Mutating a nanobody against a Vagococcus salmoninarum recombinase

The target was the resolvase/invertase-type recombinase catalytic domain-containing protein of Vagococcus salmoninarum, possibly a single domain of it.

Target sequence: MFFNLREVAKQMKTYGYVRKSYLASADEQMKKLDKYTCTKIFVENEKAAGELELRQLLNEISSDDCLVILSMKIFGKSASELIALMVELKEKSIRLISIQDELDSTKPLSFYQITEIVANSLEEK

Starting nanobody, numbered sequentially along the chain: QVQLQESGGGLVQAGGSLRLSCAASGSDSPIFLMGWYRQAPGKQREFVAISFLGRTDYAGSVKGRFTISRDNAKNTVYLQMNSLEPEDTAVYYCNVLDDVRNYWGQGTQVTVSA

The predicted pose of the binder on its target:
């Protein structure tokens, strides 16, 4: 009896998320994401409400995958919702890169740096 | 809209102490962050201390000398500043984050003479 064991390499995927007409055009956001070689980019048409594309992304993304966004502002979330999202990503071991915030969750961040990112990400009236 | 009332600044000799306070009113949602920043003449505004979700953090330059505390029933944050140095001279700003907005106080002057 002969067994062949193959080492199974886990394929990490990089996902992008953009929101049309927020901060910058969708095309500009996608250009900024080009250097990350995203497997898939989810494009949201509306601010905050509905968030179908974000929910689909969160259902599809898995441990050790990477989420790349232009800025935490594009989520259009309240402070409590942003904190909950960051906790969820951390608990799932999902790397978060936010380009304009200079955020990469694999690098050490002080507690105050996290709070500044959340504070700056709230929508202006 | 949240309104912030700062107090407690003033002139003090090096080695002295001051206690700043900032009361927040008018928020319809939980206040998550209350903290302090400062800006010295000719410098950028810099982080001093923060109370966020029951946790505290301090700038390295003030650790062990400054203590932030918070009375959630009054939505008031305090900064106890001990062992003050001339380099602590700045306008101190209260910073408050509720669920929807980031708010800044008007600032209070702290001056530490040699």
């Amino acid at each position: 009896m002969f067994f062949n064991l193959r080492e199974v390499a886990k394929q990490m995927k990089t996902y992008g998320y953009v929101r049309k007409s927020y901060l910058a055009s969708a095309d500009e956001q996608m250009k900024k994401l080009d250097k990350y070689t995203c497997t898939k980019i989810f494009v949201e048409n509306e601010k905050a409400a509905g968030e179908l594309e974000l929910r689909q992304l969160l259902n599809e993304i898995s441990s050790d995958d990477c989420l790349v966004i232009l800025s935490m502002k594009i989520f259009g979330k309240s402070a409590s919702e942003l904190i909950a999202l960051m906790v969820e990503l951390k608990e799932k071991s999902i790397r978060l890169i936010s380009i304009q915030d200079e955020l990469d969750s694999t690098k050490p961040l002080s507690f105050y740096q996290i709070t500044e990112i959340v504070a700056n990400s709230l929508e202006e009236k | 809209q949240v309104q912030l009332q700062e107090s407690g600044g003033g002139l003090v000799q090096a080695g002295g102490s001051l206690r700043l306070s900032c009361a927040a009113s008018g928020s319809d949602s939980p206040i998550f962050l209350m903290g302090w920043y400062r800006q010295a003449p000719g410098k950028q505004r810099e982080f001093v201390a923060i109370s966020f979700l029951g946790r505290t953090d301090y700038a390295g330059s003030v650790k062990g000398r400054f203590t932030i505390s918070r009375d959630n029933a009054k939505n008031t944050v305090y900064l106890q500043m001990n062992s003050l140095e001339p380099e602590d001279t700045a306008v101190y700003y209260c910073n408050v984050l509720d669920d929807v907005r980031n708010y800044w106080g008007q600032g209070t002057q702290v001056t530490v003479s040699a």

All structures and binding changes here were computed by a predictive model, and none was measured.

The first trial put F32L into the nanobody's CDR1 and gave a predicted gain. The starting design could not be placed reliably on the target, whereas the mutant could, with L32 lightly brushing the target's A79 and S80. A smaller, nonaromatic side chain may have fitted more easily beside these small helical residues. This became the running best.

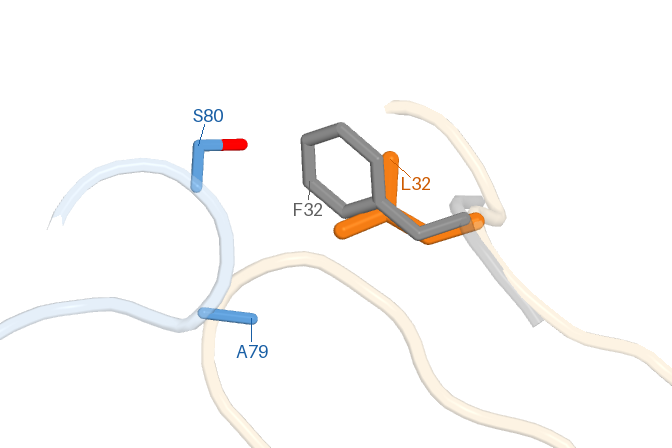
F32L near target A79 and S80, with the old side chain in gray, the new one in orange and target residues in blue. Here and below, any dashes link polar atoms that lie close in one sampled model; the description keeps to bonds found in a majority of the models.

Next came I50F, in CDR2, and predicted affinity decreased. I50 had rested against the target's F111, Y112 and T115, but with phenylalanine the model could not settle on a binding mode. Although the patch was largely aromatic, another rigid ring was perhaps the wrong shape for it.

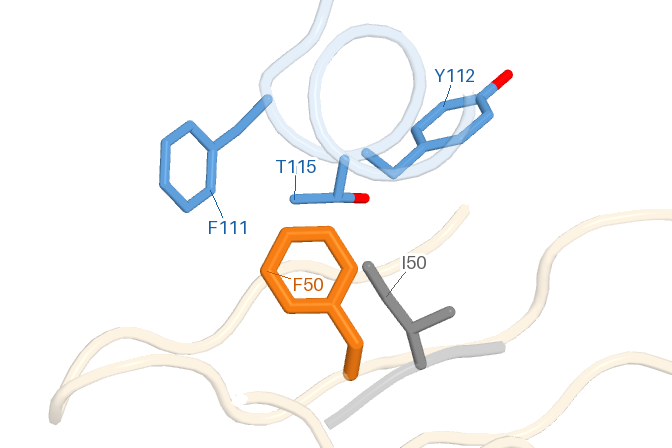
I50F with target F111, Y112 and T115.

Back in CDR1, L32W was predicted to bind far worse. Leucine's light contact with target A79 and S80 gave way to an uncertain placement of the whole nanobody. Both aromatic residues tried here had now behaved this way, suggesting limited room.

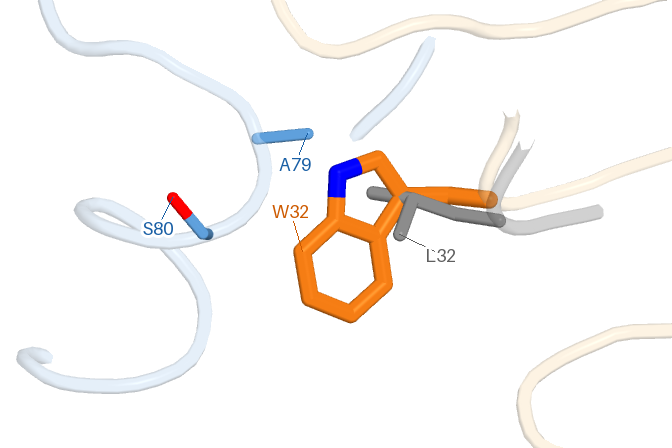
L32W beside target A79 and S80.

R55K, in CDR2, left predicted binding essentially unchanged. Lysine lay against the target's F111 just as arginine had, so a long, positively charged side chain seemed sufficient, whichever group it ended in. The running best kept R55.

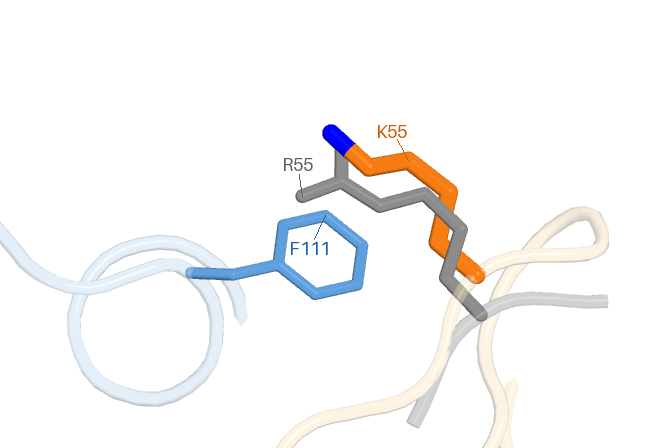
R55K next to target F111.

With I50M, the modelled interaction got stronger. Methionine met the same target residues as isoleucine, F111, Y112 and T115, while the nanobody's L97 lost its contact with target L122. The contacts alone did not explain the gain, but a flexible, unbranched chain may have followed this surface better than isoleucine or phenylalanine. I50M joined F32L in the running best.

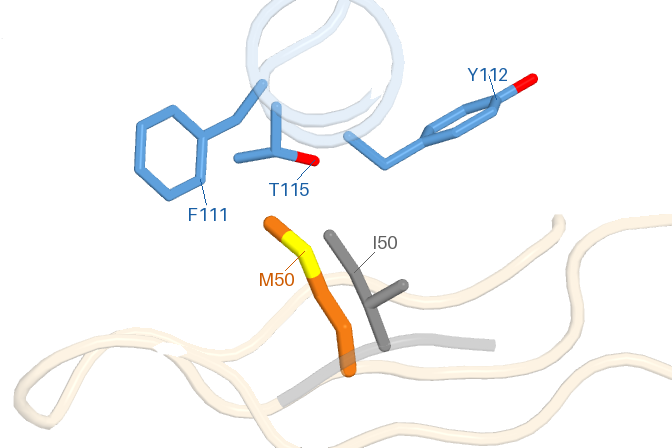
I50M against target F111, Y112 and T115.

In CDR3, R101L brought a large predicted loss. R101 had leaned on K125, the target's last residue, and the leucine variant had no dependable placement. The target's tail also carried E123 and E124, so removing a positive charge near that acidic stretch may have been costly.

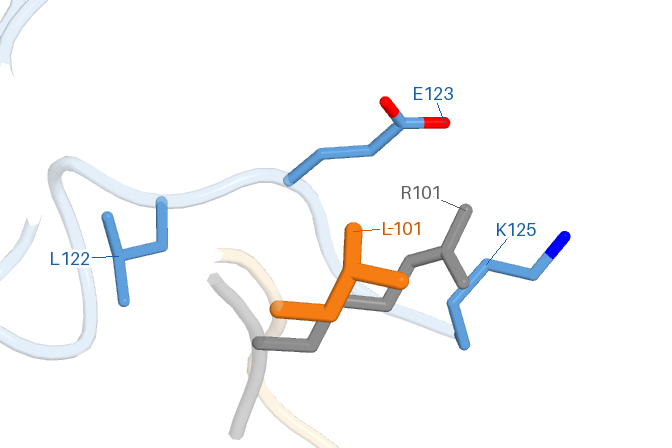
R101L near target L122, E123 and K125.

The CDR1 mutation L33K was predicted to stabilize the complex. Leucine had simply rested on the target's T115; lysine preserved that contact and added a hydrogen bond to the same residue. Its hydrocarbon stem and polar tip plausibly suited threonine, which offers both a methyl and a hydroxyl group. The nanobody's F52 lost contact with target F111 along the way. The running best now carried F32L, L33K and I50M.

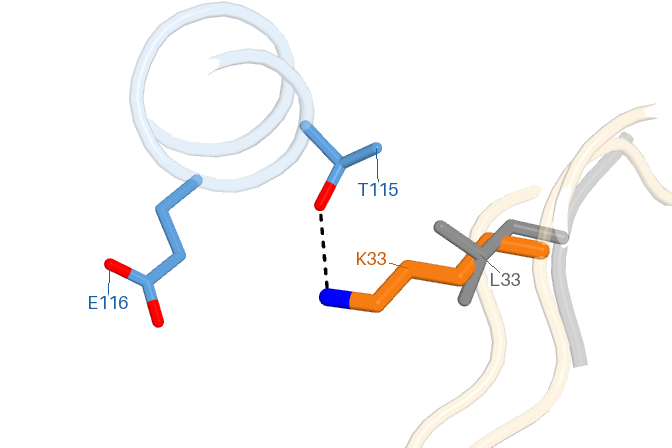
L33K with target T115 and E116.

V100I, in CDR3, made no appreciable difference to predicted affinity. Valine had grazed the target's L122, and isoleucine grazed both L122 and E123. The extra carbon apparently added little at this edge of the interface, and V100 stayed.

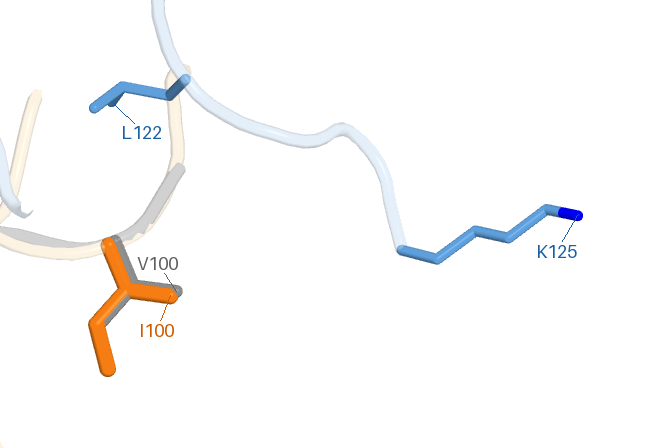
V100I near target L122 and K125.

One residue earlier, D99T was predicted to destabilize the complex severely. D99 had made hydrogen bonds to the target's S78 and S80 and to the backbone of A79 and S80, plus a backbone-to-backbone bond with A79. With threonine, the model no longer docked the nanobody convincingly. A carboxylate is well suited to accepting hydrogen bonds at the start of a helix, and a single neutral hydroxyl probably could not replace it.

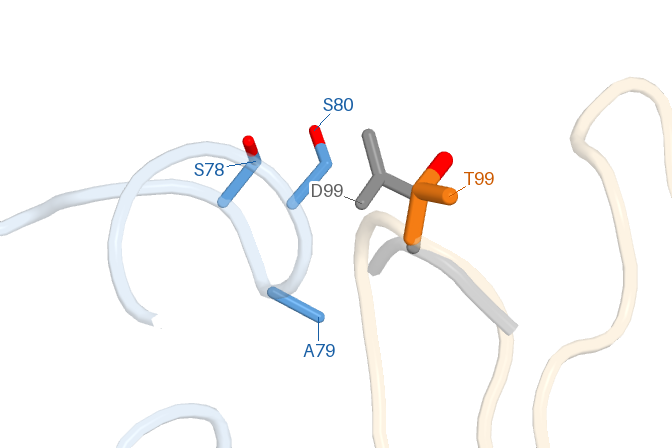
D99T at target S78, A79 and S80.

For D57L, in CDR2, the modelled interaction got much weaker. Aspartate had only skimmed the target's S110, F111 and Y112, while leucine sat firmly against Y112. Elsewhere, the nanobody's K33 traded its hydrogen bond and other contact with T115 for a salt bridge to target E116, and L32 left A79. The nanobody's F52 and L97 regained target F111 and L122. The new contacts evidently did not make up for those given up.

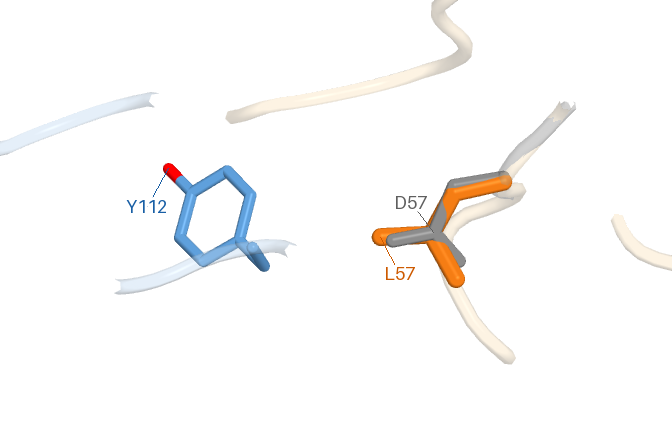
D57L and target Y112, with the old binder superimposed on the new pose.

L97F, in CDR3, produced a steep drop in predicted affinity. Leucine had nestled against the target's A119, and the phenylalanine variant could not be positioned with any certainty. The space over that small helical residue may have been too tight for a ring.

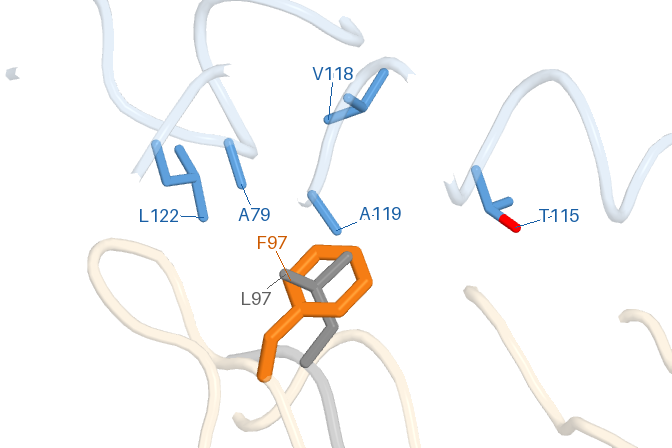
L97F among target A79, T115, V118, A119 and L122.

A charge reversal, D57R, was also predicted to bind far worse. Arginine gave up aspartate's faint contacts with target S110, F111 and Y112 and found no lasting partner. As with D57L, the nanobody's L32 and K33 lost hold of A79 and T115, while F52 and L97 picked up F111 and L122. A new salt bridge from the nanobody's R101 to target E123 did not rescue the design.

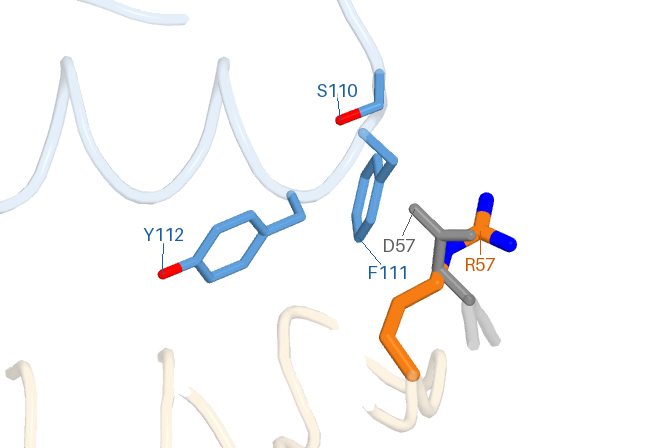
D57R near target S110, F111 and Y112.

Trimming a CDR2 side chain with F52A led to a predicted loss. The ring had covered the target's I83 and T115, whereas alanine just reached F111. The nanobody's L53 came into contact with I83, and D57 with Y112, but these seemingly did not replace the broad hydrophobic surface of phenylalanine.

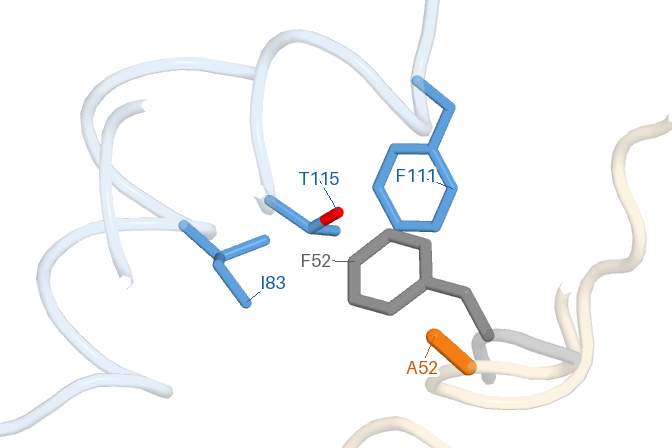
F52A with target I83, F111 and T115.

D57G sharply decreased predicted affinity. Glycine kept none of aspartate's light contacts with target S110, F111 and Y112, and the nanobody's R101 gained one with E123. This time the contacts of L32 and K33 were not lost, so their disruption could not explain all three substitutions at position 57. Aspartate may have helped shape CDR2 or supplied a useful charge, but its sparse contacts left the reason open.

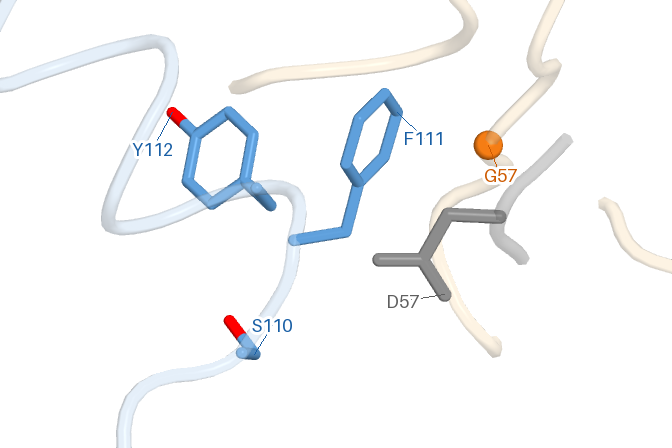
D57G beside target S110, F111 and Y112.

With D98S, in CDR3, came a large predicted loss. D98 had made only glancing contact with the target's A79 and L122, yet the serine variant had no trustworthy docking arrangement. Such slight contacts did not account for the result; the aspartate may have helped hold the loop that presented D99.

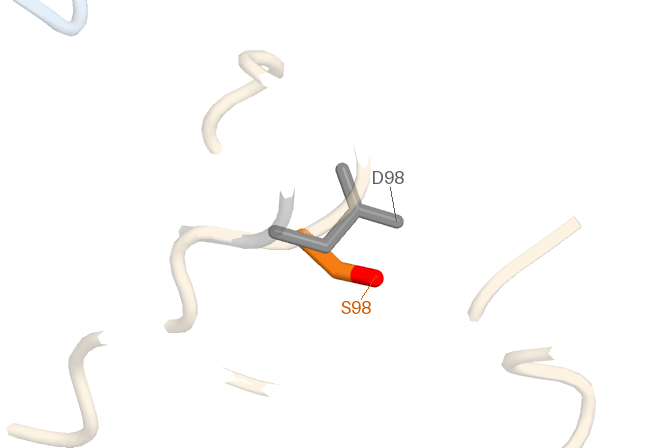
D98S, with the variant overlaid on the earlier design's pose and no target residue near enough to draw.

R101W made the modelled interaction far weaker. In the current running best, arginine only brushed the target's L122, while tryptophan lay against E123. The rearrangement seen with D57L returned: the nanobody's K33 switched from T115 to a salt bridge with E116, L32 lost A79, and F52 and L97 gained F111 and L122. Both leucine and tryptophan removed the charge at position 101, consistent with a preference for a positive residue near the target's acidic tail.

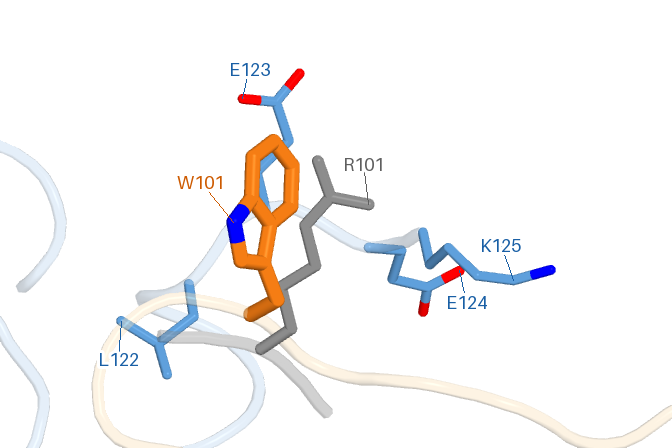
R101W alongside target L122, E123, E124 and K125.

V100M, in CDR3, was predicted to destabilize the complex greatly. Valine's marginal contact with target L122 gave way to an unresolved binding mode. Since isoleucine had been tolerated, branching close to the backbone may have mattered for the loop's shape, though the contacts did not establish this.

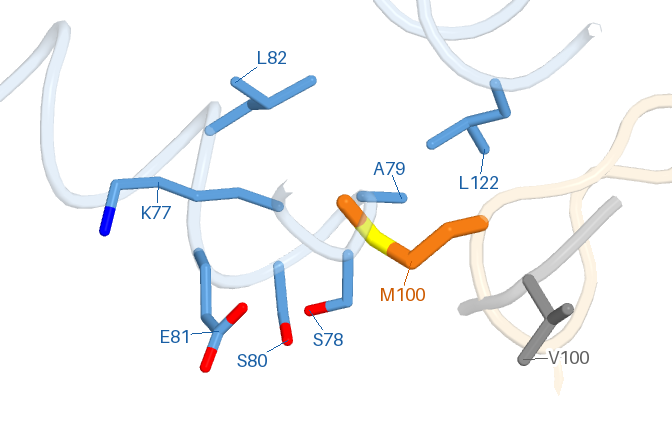
V100M, with the variant overlaid on the earlier design's pose, near target K77 through L82 and L122.

The best design overall combined F32L, L33K and I50M. It was predicted to bind far better than the starting nanobody, and its interface was modelled with confidence.

Final sequence: QVQLQESGGGLVQAGGSLRLSCAASGSDSPILKMGWYRQAPGKQREFVAMSFLGRTDYAGSVKGRFTISRDNAKNTVYLQMNSLEPEDTAVYYCNVLDDVRNYWGQGTQVTVSA

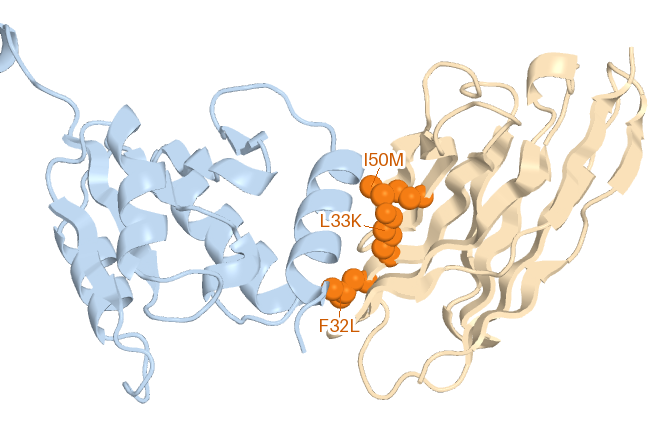
The final complex, with the target in pale blue, the nanobody in pale orange and side chains differing from the start as orange spheres.

For this target, the predictions favored a binder that engaged two neighboring helices. At the start of one, target S78, A79 and S80 called for the hydrogen bonds of an aspartate at nanobody position 99 and a modest aliphatic side chain, leucine, at 32. Around target I83, F111, Y112 and T115, the preferred side chains were a flexible methionine at 50, an aromatic ring at 52, arginine or lysine at 55, and a lysine at 33 bonded to T115. Leucine at 97 suited target A119. The nanobody's Y37 hydrogen-bonded to E116, F47 rested on Y112 and N102 on A119, although no trial tested those three positions.

The predictions also favored keeping the nanobody's D57, D98 and R101, and valine or isoleucine at 100, despite their light contacts. They argued against aromatic rings at 32, 50 and 97, against shrinking F52, and against treating a new salt bridge as progress when it came with the loss of the contacts at target A79 and T115.